# Side-chain swaps in an antibody against dihydrolipoamide acyltransferase

The surface this antibody covers is a patch of strands and loops, with hydrophobic side chains set among charged and polar ones. It belongs to dihydrolipoamide acyltransferase from Actinomycetes, and the sequence shown may be a single domain of that protein.

Target: MSENVEAIRIPKTGVSVTEGAITEWLVSDGDTVEAGAPIYVLGTDKVENEIDAPVGGRIRVLVEADADEAHPVGTLIAEIIQG

Starting antibody Fv: VH: EVQLVESGGGLVQPGGSLRLSCAASGFTFSKFLMNWVRQAPGKGLEWVGEIAIEYQGGTTHYAESVKGRFTISRDDSKNSLYLQMNSLKTEDTAVYYCARDSDYEDARITPGYLLSPWGQGTTVTVSS VL: DIVMTQTPLSLSVTPGQPASISCKSSQSLLVGPGYSALNWVLQKPGQSPQRLIYEASNRDSGVPDRFSGSGSGTDFTLKISRVEAEDVGVYYCMQYYKEITFGQGTKLEIK

Structure prediction before any mutation:
Amino acid sequence: MSENVEAIRIPKTGVSVTEGAITEWLVSDGDTVEAGAPIYVLGTDKVENEIDAPVGGRIRVLVEADADEAHPVGTLIAEIIQG
Amino acid sequence: EVQLVESGGGLVQPGGSLRLSCAASGFTFSKFLMNWVRQAPGKGLEWVGEIAIEYQGGTTHYAESVKGRFTISRDDSKNSLYLQMNSLKTEDTAVYYCARDSDYEDARITPGYLLSPWGQGTTVTVSS
Amino acid sequence: DIVMTQTPLSLSVTPGQPASISCKSSQSLLVGPGYSALNWVLQKPGQSPQRLIYEASNRDSGVPDRFSGSGSGTDFTLKISRVEAEDVGVYYCMQYYKEITFGQGTKLEIK
Repeated sequence: MSENVEAIRIPKTGVSVTEGAITEWLVSDGDTVEAGAPIYVLGTDKVENEIDAPVGGRIRVLVEADADEAHPVGTLIAEIIQG
Repeated sequence: EVQLVESGGGLVQPGGSLRLSCAASGFTFSKFLMNWVRQAPGKGLEWVGEIAIEYQGGTTHYAESVKGRFTISRDDSKNSLYLQMNSLKTEDTAVYYCARDSDYEDARITPGYLLSPWGQGTTVTVSS
Repeated sequence: DIVMTQTPLSLSVTPGQPASISCKSSQSLLVGPGYSALNWVLQKPGQSPQRLIYEASNRDSGVPDRFSGSGSGTDFTLKISRVEAEDVGVYYCMQYYKEITFGQGTKLEIK
């Protein structure tokens, strides 16, 4: 039995974007998610985007939502465990 | 089978205008940020600008050399990217490429600022 | 603007021999922990540019494993372990930390 872990990080969504906030998790820690399902809302400047799971599996949430706390692009915020 | 095809290049006098098009196929165009990059004859690559997806308000960013003269737009219903070039100068002479950027819905660090794929280019010549 | 400086600007290499290209940025390209906003792009003669390496070290799909990227922050290297005839062209580094800028290019030729 093998287990793959997909890292979920704050994405770079434009040339001027260097950080983003998790304004809301749309799933809970430990949930099983499907590929393409929305998992959180990213806030960058005045814009909010729903971000989708890249793969299916069980999500492990590592960083709590806080609209006032921006994280640098690349910050690990969750993992999806396949397997 | 992802394809980007630029068109609209040609010869124009300084001070003139030209509109370039980039037709996209083989992917969901509306999910991707898009870029224009140019290459003057015998020179290196120069980024021209980017446009965000319509959901993000279609926000644009430009290189300083073209700011105020060039306008990037997109029409997601036509899978098309545009570059309106006004007040053209001889130094704007180049091959113009469109390039696909990031999928805004991907939860990973987006590989989209990796600019792949690129179109085959369309040539703009600004000559008096 | 972030200035990208490539060395050398020209390389002439005997087939089967290694090649190495350096790229240095005027400021750090680190984007979060351990990720650098740097790509390598190849423009073969008469062709449009194509991505080779993304995030400093990841080979794009279809890129042979003789190509490798390394480095972090401000100093980056592209290596070709054994140069082949189809590797000729101009190699560019590019940063996407902010408004995209490219290095001057390194022309690779076969000797």

None of these antibodies has been made or tested, so all structures and binding effects are predictions. Antibody residues carry HC for heavy chain or LC for light chain, and numbering runs sequentially along each chain rather than following an antibody scheme.

Each round applies one or two swaps to the template, the best design so far. The first template is the starting Fv, which cannot be placed reliably on the target.

## Round 1: HC Y113F

This swap removes a hydroxyl from CDR-H3, at a position whose starting contacts are unknown. HC Y113F likely leaves complex formation unaffected. The phenylalanine finds no lasting partner on the target, and the template keeps its tyrosine.

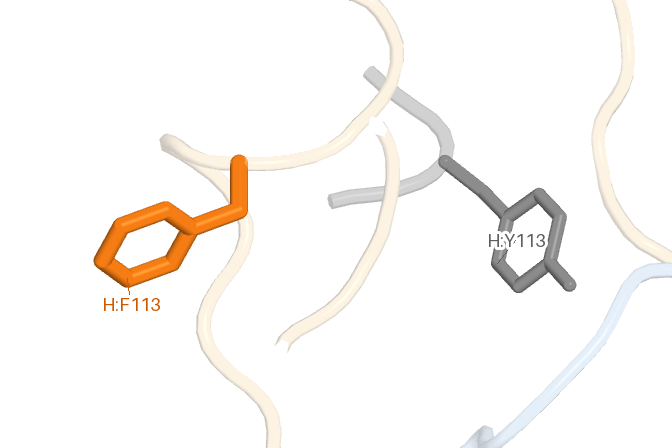
HC Y113F in overlay, with the old side chain gray and the new one orange; target residues, blue in close-ups, are too distant to appear. These views use one predicted model apiece and draw its polar contacts as dashes; the description keeps to bonds found in a majority of the models.

## Round 2: HC Y55S and LC Y96N

Tyrosines in CDR-H2 and CDR-L3, their contacts also unknown, give way to smaller polar residues. The prediction for this variant is no gain, no loss. It too lacks a reliable placement, so contacts cannot explain the result.

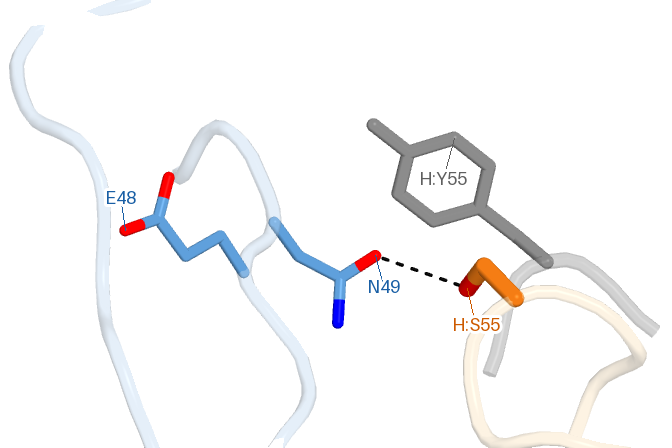
HC Y55S with target E48 and N49.

## Round 3: LC V31F

In CDR-L1, a valine with no established contacts becomes a larger, aromatic residue. LC V31F is likely an improvement, and the variant becomes the template.

The ring rests against target K12 and V73. Lysine's hydrocarbon stem and a valine can form a small hydrophobic patch, which phenylalanine probably reaches more easily than the shorter side chain.

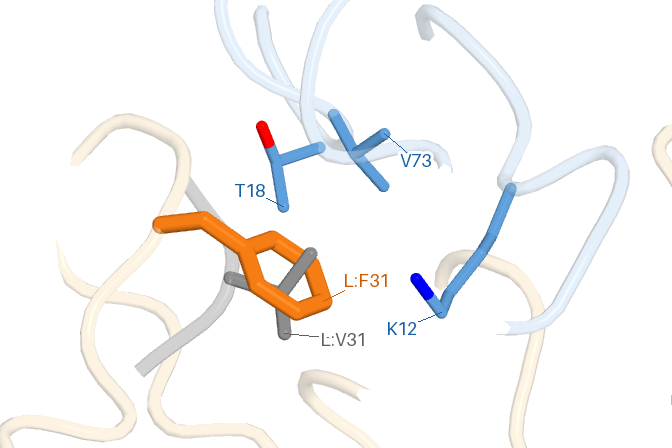
LC V31F with target K12, T18 and V73.

## Round 4: HC L33F and LC F31L

HC L33 in CDR-H1 grazes target T13 and G14, while LC F31 covers target K12 and V73. Swapping them to phenylalanine and leucine, respectively, likely makes no difference to complex formation. The template stays.

HC F33 sits more firmly on the same partners, but LC L31 keeps only target V73. Elsewhere, HC Q56 gains target V47 and HC Y55 loses target N49. These gains and losses may cancel.

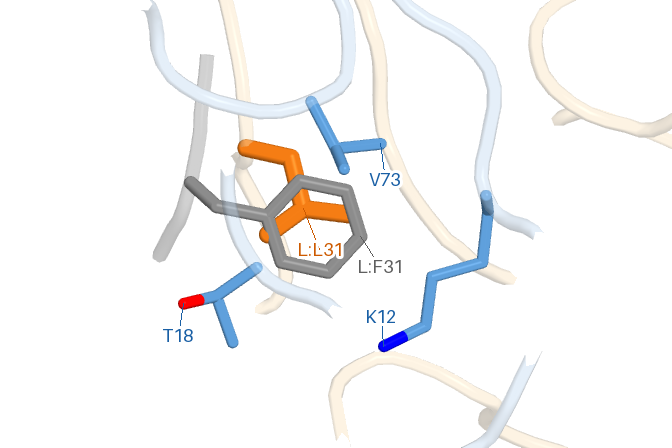
LC F31L with target K12, T18 and V73.

## Round 5: HC E50D and HC P111T

HC E50 in CDR-H2 lies against target V15 and hydrogen-bonds to its backbone, whereas HC P111 in CDR-H3 has no consistent partner. The variant with aspartate and threonine is one to drop, as it is predicted to bind worse.

It no longer settles into a dependable pose. Aspartate may be too short to reach target V15, or losing proline may loosen CDR-H3. The paired swaps leave both explanations open.

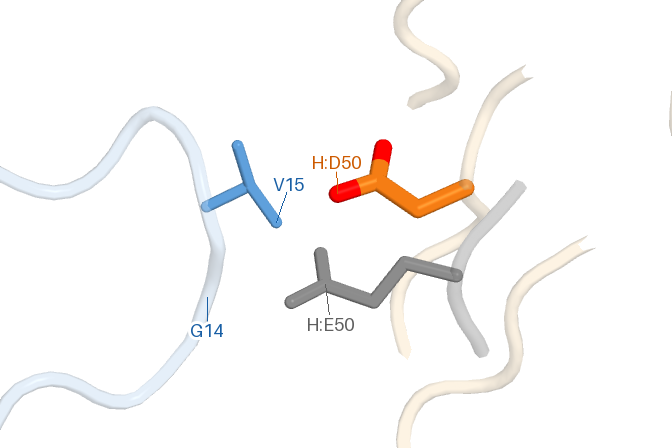
HC E50D with target G14 and V15.

## Round 6: HC Q56K and HC Y113I

HC Q56 in CDR-H2 hydrogen-bonds to the backbone of target T13, and HC Y113 has no persistent contact. Introducing lysine and isoleucine is likely a wash, so neither is kept.

HC K56 lies along target V47 and N49 and bonds to the backbone of target E48, while HC I113 meets target V15. Extra contacts do not automatically improve predicted binding.

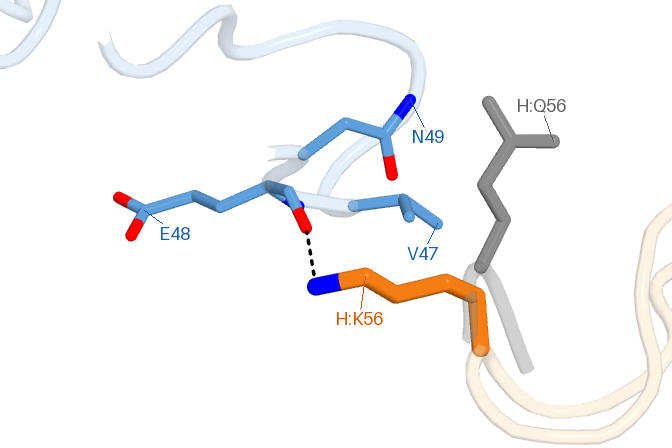
HC Q56K in overlay, with target V47, E48 and N49.

## Round 7: HC R108P and LC F31R

HC R108 in CDR-H3 forms a salt bridge with target E6, and LC F31 rests on target K12 and V73. Replacing them with proline and arginine likely disfavors complex formation, and the template stands.

The variant's placement is uncertain. Proline removes a charge and a backbone hydrogen-bond donor, while LC R31 would bring positive charge near target K12. Either could be responsible.

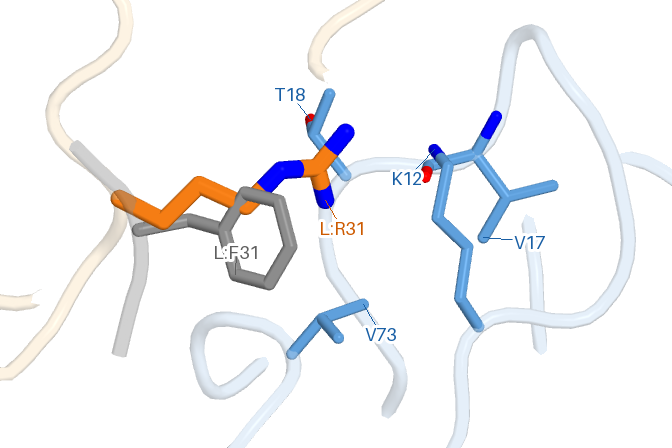
LC F31R in overlay, with target K12, V17, T18 and V73.

## Round 8: LC Y35L and LC Y96L

LC Y35 in CDR-L1 leans on target R9 and G74, and LC Y96 brushes target K12. The double-leucine variant shows neither gain nor loss in predicted binding and is set aside.

LC L35 loses steady contact, but the backbone of LC L96 hydrogen-bonds to target K12 and HC Q56 reaches target V47. The lost contacts may be compensated, or may simply matter little.

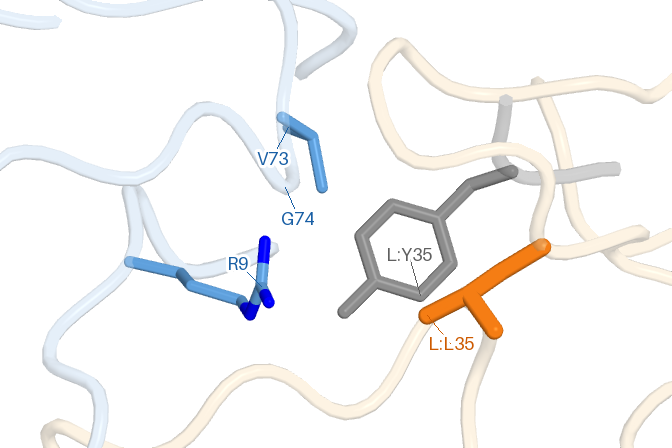
LC Y35L with target R9, V73 and G74.

## Round 9: LC Y35T

The tyrosine against target R9 and G74 now changes alone, to threonine. LC Y35T is likely a wash, leaving the template unchanged. Threonine holds no stable contact, which suggests that the ring contributes little despite touching the target.

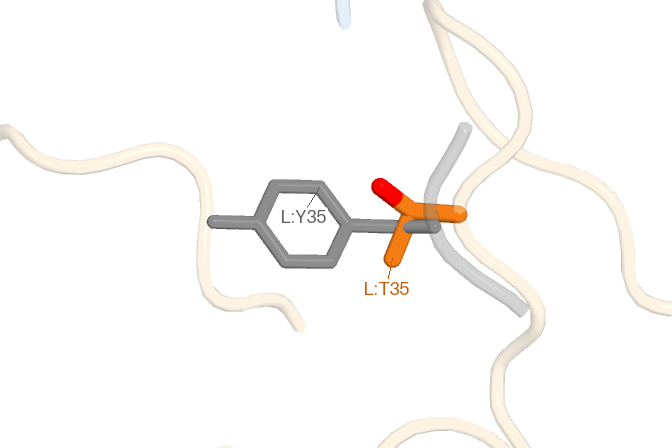
LC Y35T in overlay, with no target residue near enough to draw.

## Round 10: HC Y55W and HC Y104H

HC Y55 sits against target N49, and HC Y104 in CDR-H3 just reaches target I51. Tryptophan and histidine here likely leave complex formation as it is, and are not carried forward.

HC W55 spans target E48 and N49, and HC H104 hydrogen-bonds to the latter. HC Q56 and HC I109 also pick up target V47 and V73, respectively. The contacts do not explain the lack of benefit.

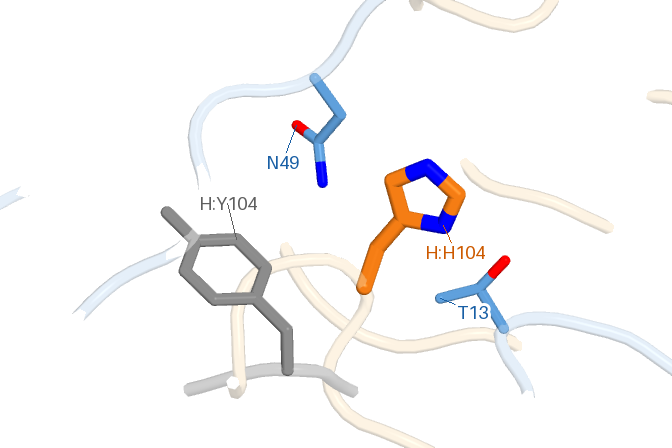
HC Y104H in overlay, with target T13 and N49.

## Round 11: HC E105F and HC G112E

Within CDR-H3, HC E105 has no regular partner and HC G112 skims target K12. For the variant with phenylalanine and glutamate, the forecast is no gain, no loss. The template remains.

HC F105 forms a backbone-to-backbone hydrogen bond with target D52, and HC E112 makes no lasting contact. Neither new side chain appears to find a use.

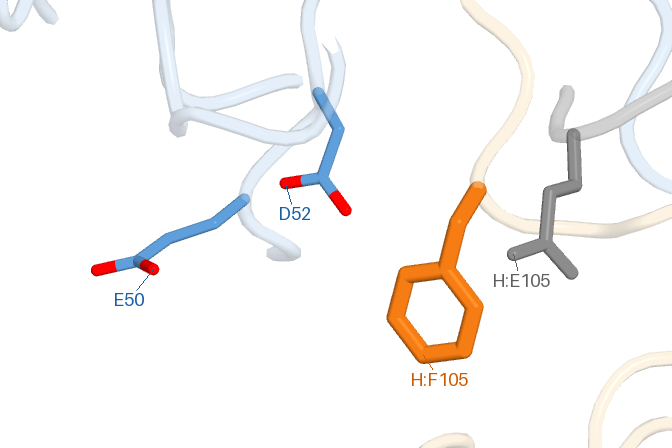
HC E105F in overlay, with target E50 and D52.

## Round 12: HC E50W

Bulky tryptophan replaces the glutamate bonded to the backbone of target V15. HC E50W is likely a wash, so glutamate stays.

The ring covers target G14 and V15, perhaps making up in packing for the missing hydrogen bond. A negative charge seems unnecessary here, and reach may matter more, which would also fit round 5.

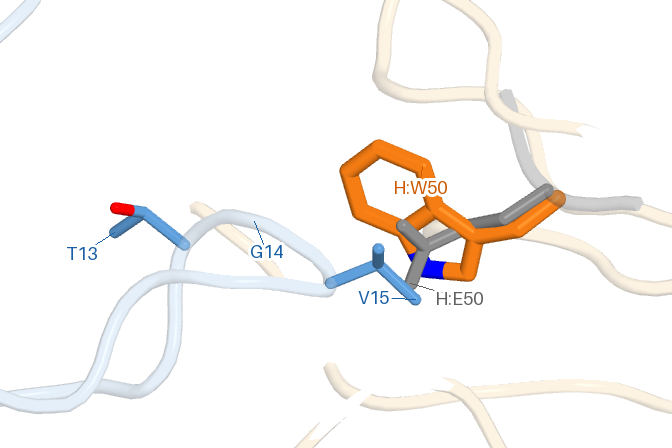
HC E50W with target T13, G14 and V15.

## Round 13: HC Q56F and LC Y96T

HC Q56 bonds to the backbone of target T13, and LC Y96 lightly touches target K12. Swapping in phenylalanine and threonine likely favors complex formation, and both enter the template.

HC F56 presses on target T13 and N49, while LC T96 still only grazes target K12. HC Y55 loses its packing on target N49, but LC P33, LC K98 and LC E99 now meet target G74, T18 and S16, respectively. The ring may fit better, or the smaller threonine may let the light chain settle closer. Neither swap can take sole credit.

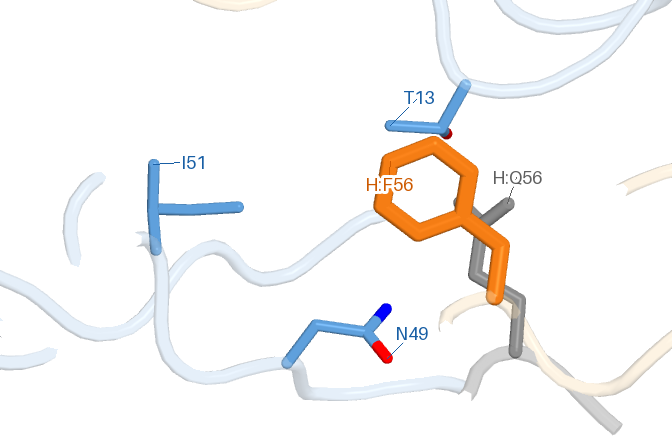
HC Q56F with target T13, N49 and I51.

## Round 14: LC P33G and LC E99D

LC P33 in CDR-L1 rests on target G74, and LC E99 in CDR-L3 on target S16. The variant with glycine and aspartate is a keeper: it is predicted to bind better and becomes the template.

LC G33 only brushes target R9 and G74, but LC D99 makes a backbone-to-backbone hydrogen bond with target V15. LC I100 also closes on that valine, and HC Y104 on target I51. Together, the smaller residues may let the loops seat more snugly.

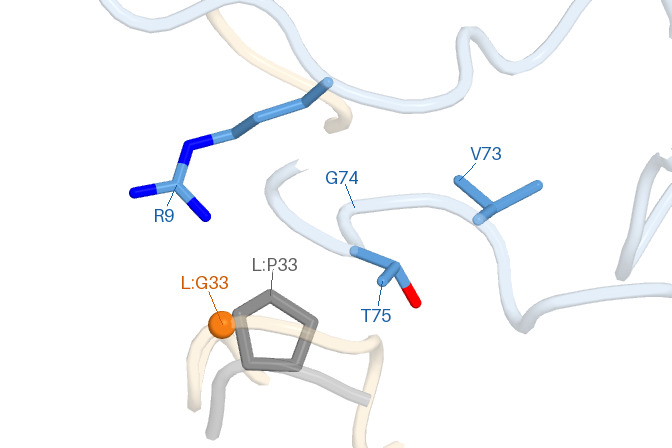
LC P33G with target R9, V73, G74 and T75.

## Round 15: HC A107R and LC G32Y

HC A107 in CDR-H3 grazes target P11, and LC G32 in CDR-L1 shares a backbone hydrogen bond with target V73. Enlarging them to arginine and tyrosine is likely a setback, so the template holds.

HC R107 finds no stable partner, and LC Y32 trades the backbone bond for packing on target G74 and T75. HC Y55 gains a bond to target D52, but HC Y104 loses target I51 and D52, and HC R108 loses its backbone bond with target R9. Added bulk at either position may displace CDR-H3.

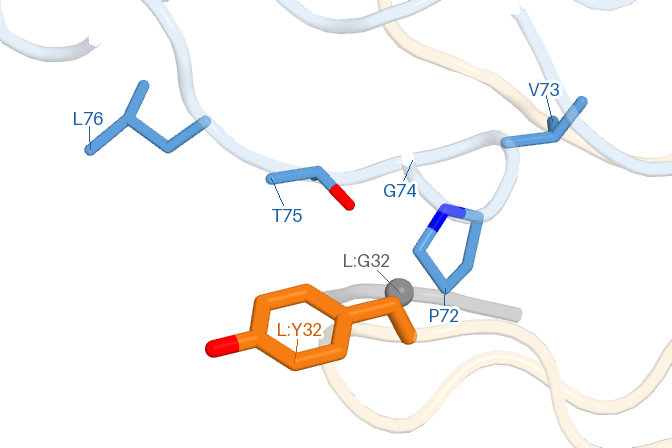
LC G32Y with target P72, V73, G74, T75 and L76.

## Round 16: HC Y55K and HC A107G

In this template, HC Y55 hydrogen-bonds with target N49 and E50, and HC A107 skims target P11. Lysine and glycine likely leave complex formation unaffected, and neither is adopted.

HC K55 keeps the bond to target E50 and adds a salt bridge with target D52, while HC G107 brushes target P54 and HC F56 regains target N49. HC R108 exchanges target R9, I51 and D52 for a salt bridge with target E6. The new charge pairs may merely offset the losses.

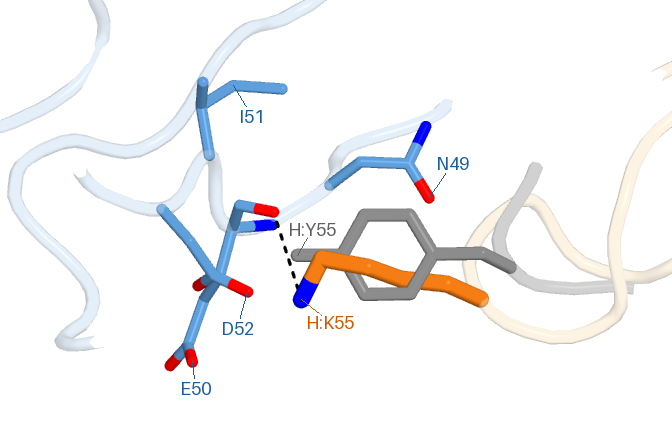
HC Y55K with target N49, E50, I51 and D52.

## The resulting design

The best design is the round 14 variant, carrying HC Q56F, LC V31F, LC P33G, LC Y96T and LC E99D. It is predicted to bind far better than the start, with moderate confidence in the modelled interface.

Its sequence: VH: EVQLVESGGGLVQPGGSLRLSCAASGFTFSKFLMNWVRQAPGKGLEWVGEIAIEYFGGTTHYAESVKGRFTISRDDSKNSLYLQMNSLKTEDTAVYYCARDSDYEDARITPGYLLSPWGQGTTVTVSS VL: DIVMTQTPLSLSVTPGQPASISCKSSQSLLFGGGYSALNWVLQKPGQSPQRLIYEASNRDSGVPDRFSGSGSGTDFTLKISRVEAEDVGVYYCMQTYKDITFGQGTKLEIK

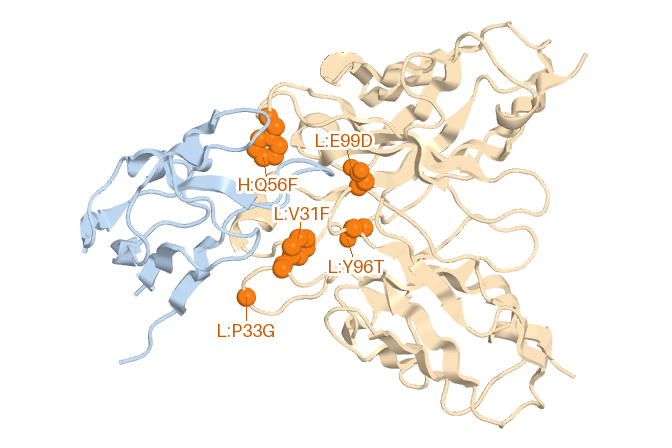
The whole complex, with the target pale blue, the antibody pale orange and side chains that differ from the start as orange spheres.

## What this target wants

The predictions most clearly favor a sizable hydrophobic side chain at LC 31, against target K12 and V73. Phenylalanine serves, and leucine may too. They also favor an aromatic ring at HC 56, over target T13, and compact residues at LC 33, LC 96 and LC 99, although that evidence comes from paired swaps.

Target V15 is the hub of the modelled interface. Framework residues HC W47 and HC H61 surround it together with HC E50, HC Y113 and LC I100, so long or bulky side chains seem suitable there. The target's backbone offers further holds: LC G32 bonds to target V73, LC D99 to target V15, and HC R108 to target R9. HC Y104 and HC R108 both cover target I51 and bond to target D52, a role suited to large side chains with polar tips.

The predictions argue against shortening HC E50 while replacing HC P111, against proline at HC 108 with arginine at LC 31, and against enlarging HC A107 and LC G32 together. Overall, they favor well-placed hydrophobic packing that leaves room for backbone hydrogen bonds.